# A nanobody against naphthalene 1,2-dioxygenase

The target is a small protein from the naphthalene 1,2-dioxygenase system, which bacteria of the Pseudomonadota use to oxidize naphthalene. The site spans short helices, strands and loops, with acidic side chains set around a modest hydrophobic patch. The binder is a 113-residue nanobody, numbered sequentially rather than by an antibody scheme. All structures and binding outcomes here are computed, not measured.

Target sequence: MSQPTAQKPKRWQYLIDVASLEPNDATPVELGNRVMAVYDTNEGIFVSDARCTHAGANLCDGYFDGKYIECPLHQGLFDATTGKAVAAPVTRNLRLYENRTVDGKLQILV

Starting nanobody: QVQLVESGGGLVQPGRSLRLSCAASGYTRPIKYMAWYRQAPGKQRELVASIYKTGVTNYADSVKGRFTISRDNGKNTVYLQMNSLKPEDTAVYYCNVNLLGYWGQGTQVTVSS

Predicted complex (target, then binder):
Amino acid sequence: MSQPTAQKPKRWQYLIDVASLEPNDATPVELGNRVMAVYDTNEGIFVSDARCTHAGANLCDGYFDGKYIECPLHQGLFDATTGKAVAAPVTRNLRLYENRTVDGKLQILV
Amino acid sequence: QVQLVESGGGLVQPGRSLRLSCAASGYTRPIKYMAWYRQAPGKQRELVASIYKTGVTNYADSVKGRFTISRDNGKNTVYLQMNSLKPEDTAVYYCNVNLLGYWGQGTQVTVSS
Repeated sequence: MSQPTAQKPKRWQYLIDVASLEPNDATPVELGNRVMAVYDTNEGIFVSDARCTHAGANLCDGYFDGKYIECPLHQGLFDATTGKAVAAPVTRNLRLYENRTVDGKLQILV
Repeated sequence: QVQLVESGGGLVQPGRSLRLSCAASGYTRPIKYMAWYRQAPGKQRELVASIYKTGVTNYADSVKGRFTISRDNGKNTVYLQMNSLKPEDTAVYYCNVNLLGYWGQGTQVTVSS
């Protein structure tokens, strides 16, 4: 096992220019070797990992209705504004990353 | 099944131009992001250029001003116009869509005198 025993202080990490975001949809964004999902909703911008917690599918390929994102593989459903798993087969919540926008640049706290 | 087919590579002299294309087939979902990566022997694959459906582009510093990414909205196709080619641009070039884990065989670009 190669797990760090001490956690680094969190910092604001640039993610994407807001102008790149697909309106009312989920936009895939690369961050290092990870892919993030950025949701443009009526309640604001929210960010999770793009990987569905059930089977690892890319959530940005799923149907988004402006609040709920459907996993494209087995149609599990998450509330993008809270990360909550709301319909089977998904049971584990998405982690939402704290975010802010500074000068048109979306950042997440990691 | 999703297939990515890169083409347009070749052997050219320094200072010359090439235009790469990549077609995505078997993929019926909206393509929100398209990109070109390259991998030289013994090196990691690196991002060269990207374009979002919204039109926003990004380029590696080493290619800014020389390379131009574009996409054909109706054909799920991305292009890379590579001008003023240098020996350092020698690599296999791969496209990617929506940051999926699928890769094609790539297209070889060799810049040599």

Initially, the nanobody's CDR1 faces the target's Asp25, Pro28 and Asp61, while CDR2 covers the stretch around the target's Ser20 and Glu22. In CDR3, Leu99 lies across the target's Pro28, Val29, Glu30 and Val35. Each variant is made from, and compared with, the best design so far, the incumbent.

## Around the target's Ala19 and Ser20

The Tyr27Leu and Thr54Val variant is predicted to bind far less tightly than the starting design. The binder's Tyr27 had hydrogen-bonded to the target's Asp61, and Thr54 to the backbone of the target's Ala19 and Ser20. Both mutations remove a hydroxyl, and the variant cannot be docked reliably. Either loss could be responsible.

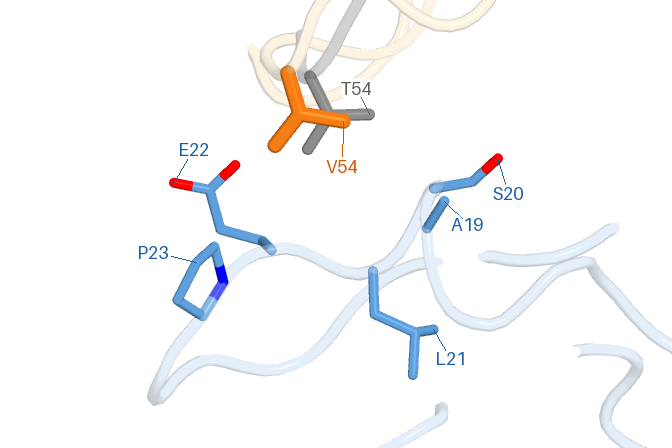
Thr54Val near Ala19, Ser20 and Glu22, with the old side chain gray, the new one orange and target residues blue. Throughout, dashed lines are the polar contacts of just the one model drawn; the text counts only contacts that most of the models share.

Val56Gly makes predicted binding stronger. In CDR2, valine rested against the target's Ala19 and Ser20, whereas glycine only grazes Ser20, and the binder's Thr54 loses its bond to Ala19. These losses do not explain the gain, though glycine may let the loop settle more comfortably. This variant becomes the incumbent.

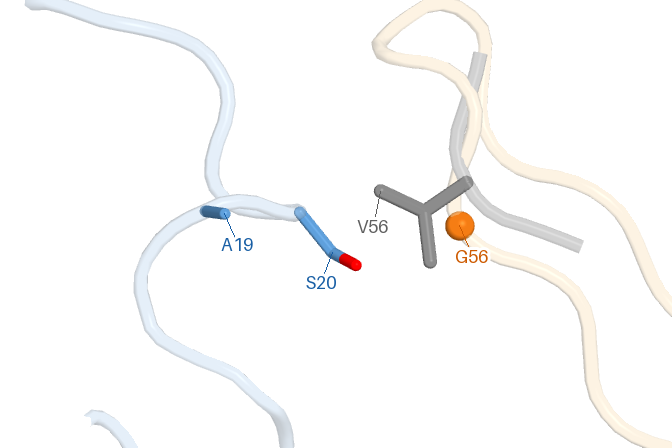
Val56Gly beside the target's Ala19 and Ser20.

## The target's Asn58 and Asp61, and the CDR1 face

When Lys53His and Leu100Asn are applied, binding should strengthen. In CDR2, His53 trades lysine's salt bridge with the target's Glu22 for a hydrogen bond and packing. In CDR3, leucine merely leaned on the target's Asn58, but the amide of Asn100 also hydrogen-bonds to it and to Asp61. The binder's Asn98 gains bonds to the same pair and contact with the target's Pro28, while Tyr27 largely lets go of Asp61. Both mutations are carried forward.

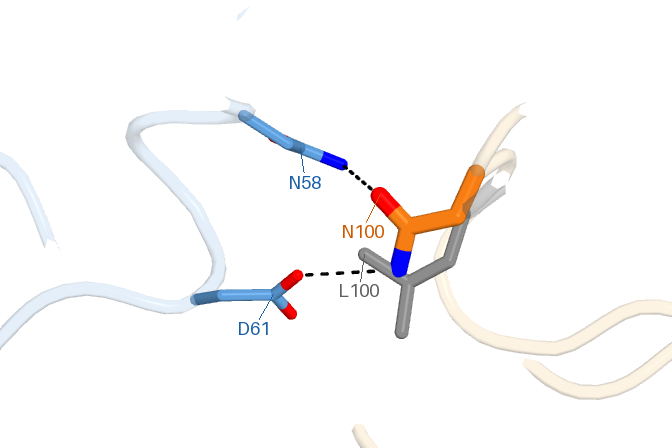
Leu100Asn with the target's Asn58 and Asp61.

With Tyr27Phe and Lys32Tyr, predicted engagement wanes sharply, and no dependable binding mode emerges. The binder's Tyr27 now only skims the target's Asp61, but Lys32 forms a salt bridge with the target's Asp25 and hydrogen-bonds to the backbone of Ala26 and Cys60. Tyrosine cannot reproduce that charged, multi-bond anchor, which makes it a plausible culprit, although it is not tested alone.

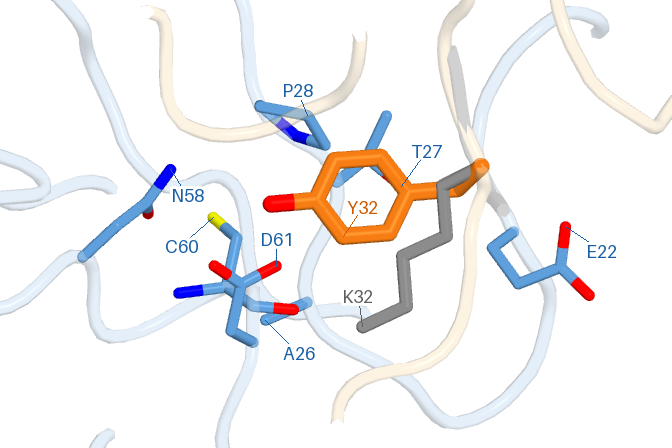
Lys32Tyr, laid onto the earlier design's pose, among the target's Ala26, Pro28 and Cys60.

In this binder, Tyr27Val with Tyr33His greatly reduces predicted binding, leaving the nanobody's placement uncertain. The two CDR1 tyrosines made only glancing contact, Tyr27 with the target's Asp61 and Tyr33 with its Pro28. So little contact cannot account for the drop; one or both rings may support the loop's shape.

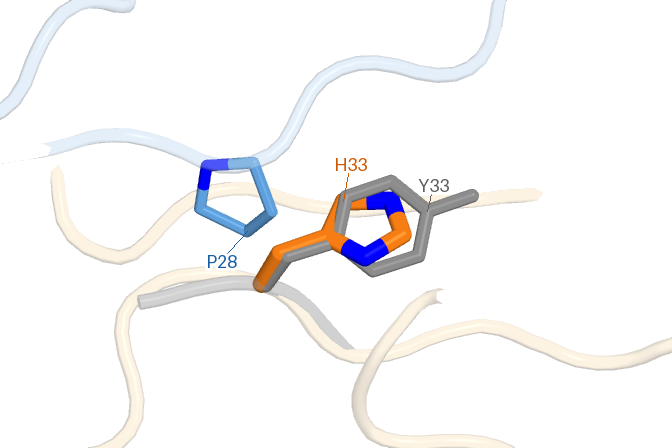
Tyr33His, laid onto the earlier design's pose, beside the target's Pro28.

As for Arg29Leu with Lys32Tyr, modelled binding gets much worse, again without a credible complex. Leucine cannot make the side-chain hydrogen bonds open to Arg29, which bonded to the backbone of the target's Asp61, and tyrosine removes the salt bridge to its Asp25. CDR1 thus gives up two positive charges facing an acidic surface. The recurrence of Lys32Tyr adds to the suspicion against it without settling the matter.

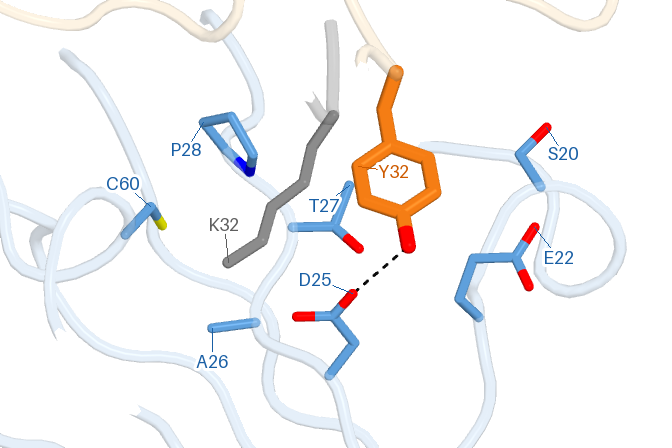
Lys32Tyr near the target's Asp25, Ala26 and Cys60.

## CDR2 against the target's Thr27 and Glu22

The Tyr52Leu variant is expected to bind less tightly than the incumbent. The binder's Tyr52 sits against the target's Ile16, Ser20 and Thr27 and hydrogen-bonds to the backbone of Pro28. Leucine hardly reaches the first three and has no hydroxyl for the bond, so hydrophobicity alone seems insufficient.

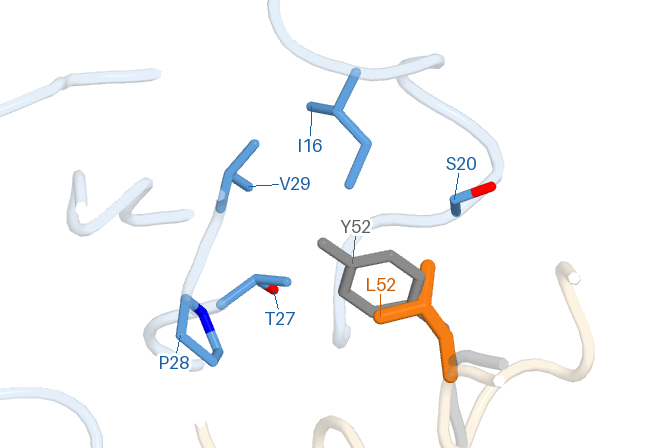
Tyr52Leu with the target's Ile16, Ser20, Thr27 and Pro28.

His53Asn makes predicted binding essentially no different. Asparagine keeps the hydrogen bond to the target's Glu22 without the ring's packing, and the binder's Arg29 picks up contact with the target's Gly62. The incumbent stays.

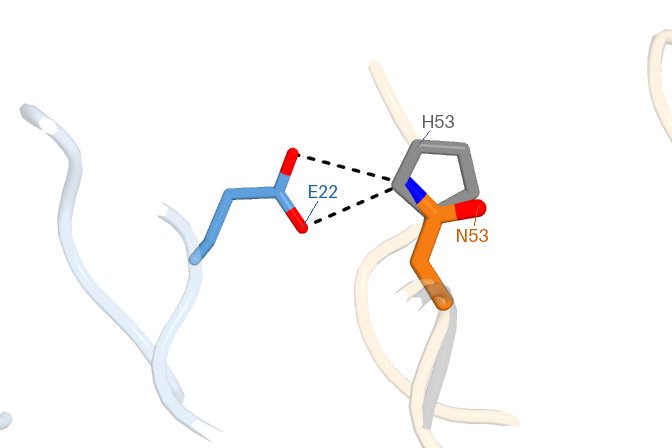
His53Asn beside the target's Glu22.

When His53Ser is applied, binding should persist about unchanged. Even this small hydroxyl side chain hydrogen-bonds to the target's Glu22. The position appears to accept donors of quite different sizes, with histidine's packing adding little. The incumbent keeps His53.

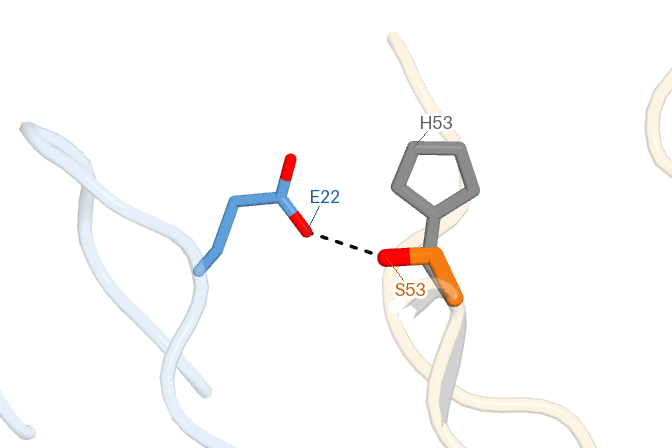
His53Ser beside the target's Glu22.

## CDR3 and the neighboring loops

Computed engagement by the Tyr33Arg and Asn100Gly variant falls steeply. Where the binder's Tyr33 brushed the target's Pro28, arginine forms a salt bridge with its Glu30. Gly100, however, loses the hydrogen bonds to the target's Asn58 and Asp61 and retains only marginal contact with Asn58. The new ion pair apparently cannot offset the loss of the amide, the aromatic ring, or both.

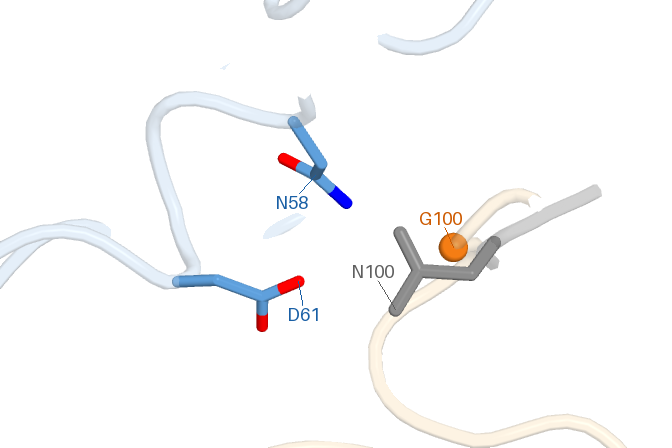
Asn100Gly with the target's Asn58 and Asp61.

Together, His53Ser and Asn100Leu reduce predicted binding. Ser53 still bonds to the target's Glu22 and was neutral alone, which points to position 100. Leucine lies against the target's Asn58 and Asp61 without hydrogen-bonding to either, and the binder's Asn98 loses its hold on Pro28 and Asp61. The binder's Tyr27 and Arg29 gain contacts with Asp61, and Tyr37 with Glu30, but these do not compensate. The polar CDR3 network seems the better match.

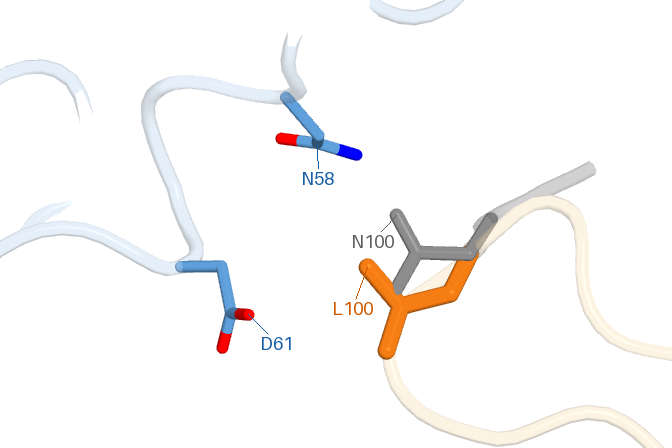
Asn100Leu with the target's Asn58 and Asp61.

## The CDR1 and CDR2 rim

For Tyr27Pro with Tyr52His, predicted binding gets far worse, and the modelling finds no convincing arrangement. Proline restricts the CDR1 backbone at a position that scarcely met the target's Asp61. Histidine is shorter than Tyr52 and probably cannot both cover the target's Ile16, Ser20 and Thr27 and reach the Pro28 backbone. The two effects cannot be separated.

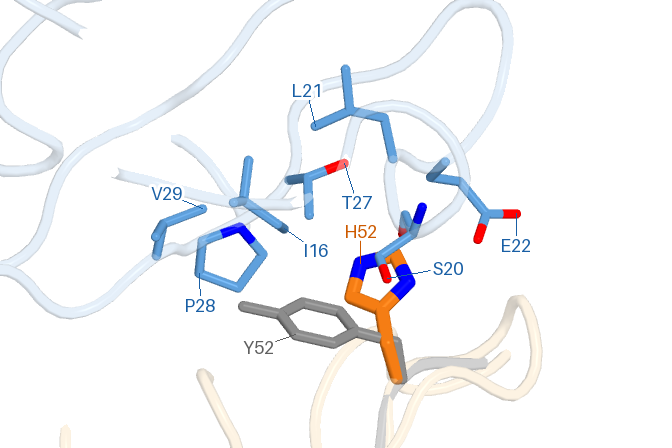
Tyr52His, laid onto the earlier design's pose, near the target's Ile16, Ser20, Thr27 and Pro28.

The complex with the Tyr27Ile and Thr54Gly variant is predicted to be much weaker than the incumbent's. Neither new residue keeps a consistent contact, so threonine's packing and backbone hydrogen bond at the target's Ser20 disappear. The binder's Arg29 gains contact with the target's Asp61, but Asn98 loses Pro28 and Asp61, and Asn100 no longer nestles against Asn58. Losses as distant as CDR3 suggest that the whole nanobody shifts.

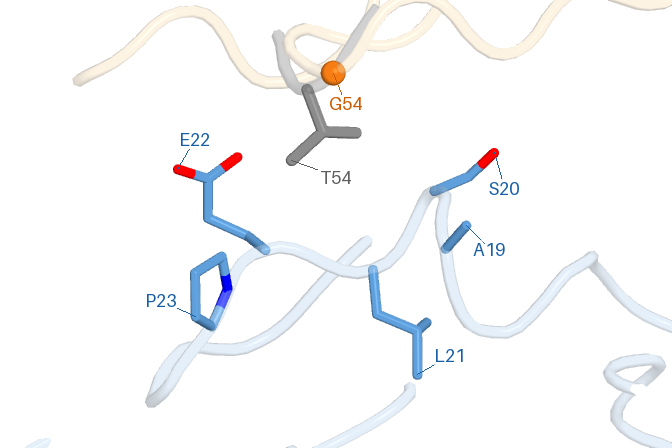
Thr54Gly near the target's Ala19, Ser20 and Glu22.

Tyr52Asn with Asn100Gln makes modelled binding far weaker, with no trustworthy docking. Asparagine removes the ring that covered the target's Ile16, Ser20 and Thr27. Glutamine keeps the CDR3 amide but extends it by one carbon, which might misalign the bonds to the target's Asn58 and Asp61. This pair cannot show whether that extra length matters.

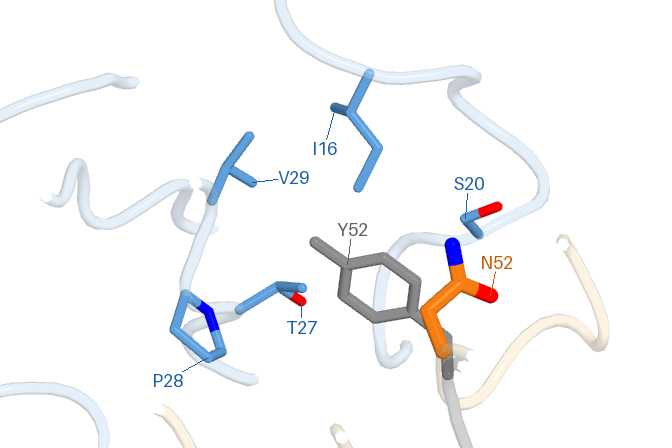
Tyr52Asn, laid onto the earlier design's pose, near the target's Ile16, Ser20, Thr27 and Pro28.

When Arg29Gln and His53Arg are applied, binding should strengthen. Gln29 gives up arginine's bond to the backbone of the target's Asp61 and instead settles against its Gly62 and Tyr63. Arg53 keeps the packing against the target's Glu22 and turns the hydrogen bond into a salt bridge, a natural pairing for that carboxylate. Either mutation may supply the gain, and both enter the new incumbent.

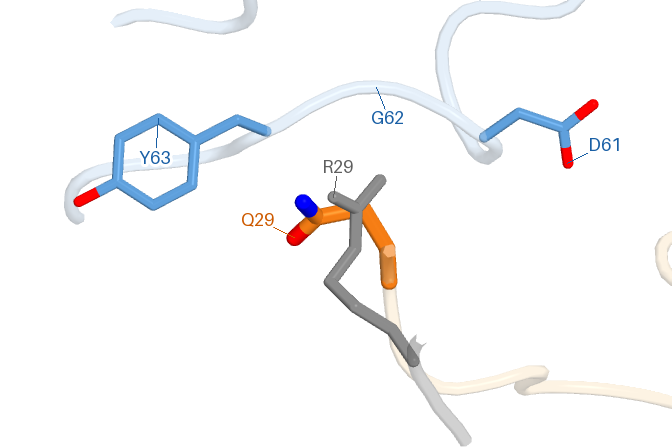
Arg29Gln with the target's Asp61, Gly62 and Tyr63.

With Tyr52Asn alone, predicted engagement wanes markedly. The small amide holds none of tyrosine's contacts with the target's Ile16, Ser20, Thr27 and Pro28. The binder's Thr54 also leaves Ser20, and Lys32 loses its bond to the target's Ala26, despite a new salt bridge from Arg53 to the target's Asp25. The tyrosine therefore seems to seat its neighbors as well as itself.

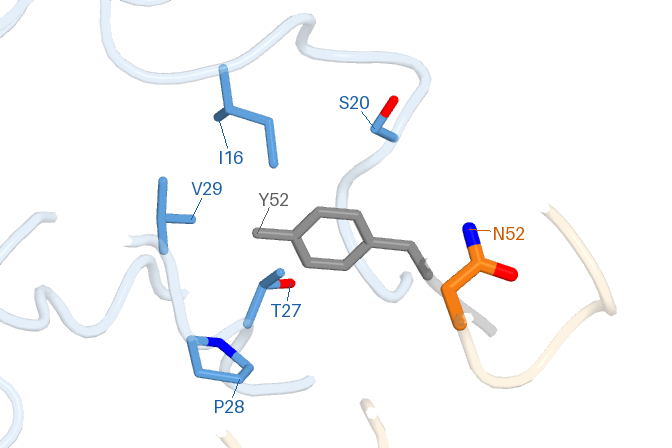
Tyr52Asn with the target's Ile16, Ser20, Thr27 and Pro28.

## The whole interface

The best design carries Arg29Gln, Lys53Arg, Val56Gly and Leu100Asn. It is predicted to bind far better than the starting nanobody, and its interface is modelled with confidence.

Final nanobody: QVQLVESGGGLVQPGRSLRLSCAASGYTQPIKYMAWYRQAPGKQRELVASIYRTGGTNYADSVKGRFTISRDNGKNTVYLQMNSLKPEDTAVYYCNVNLNGYWGQGTQVTVSS

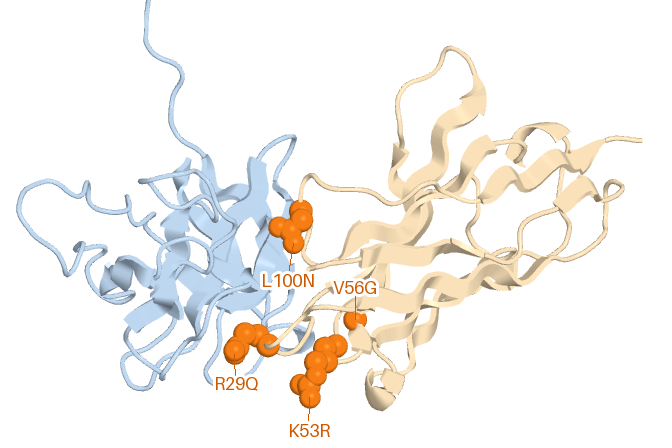
The final complex, with the target pale blue, the binder pale orange and side chains that differ from the start as orange spheres.

The predictions favor a hydrophobic center with polar contacts around it. At binder position 52 they favor tyrosine, whose ring covers the target's Ile16, Ser20 and Thr27 while it bonds to the Pro28 backbone. Leu99, never varied, covers the target's Pro28, Val29, Glu30 and Val35. The binder's Lys32 supplies a positive charge for Asp25, Thr54 a hydroxyl for the Ser20 backbone, and Asn98 and Asn100 a hydrogen-bond network for Asn58 and Asp61.

Binder position 53 accepts several donors to the target's Glu22, with arginine favored in combination with Gln29, which meets the target's Gly62 and Tyr63. At position 56, glycine is preferred to valine.

The predictions argue against leucine or asparagine at position 52 and against leucine at 100. They also counsel caution in replacing the binder's Tyr27, Lys32, Tyr33 or Thr54. Every variant that does so fares far worse, although each carries two mutations, so the individual costs remain unknown.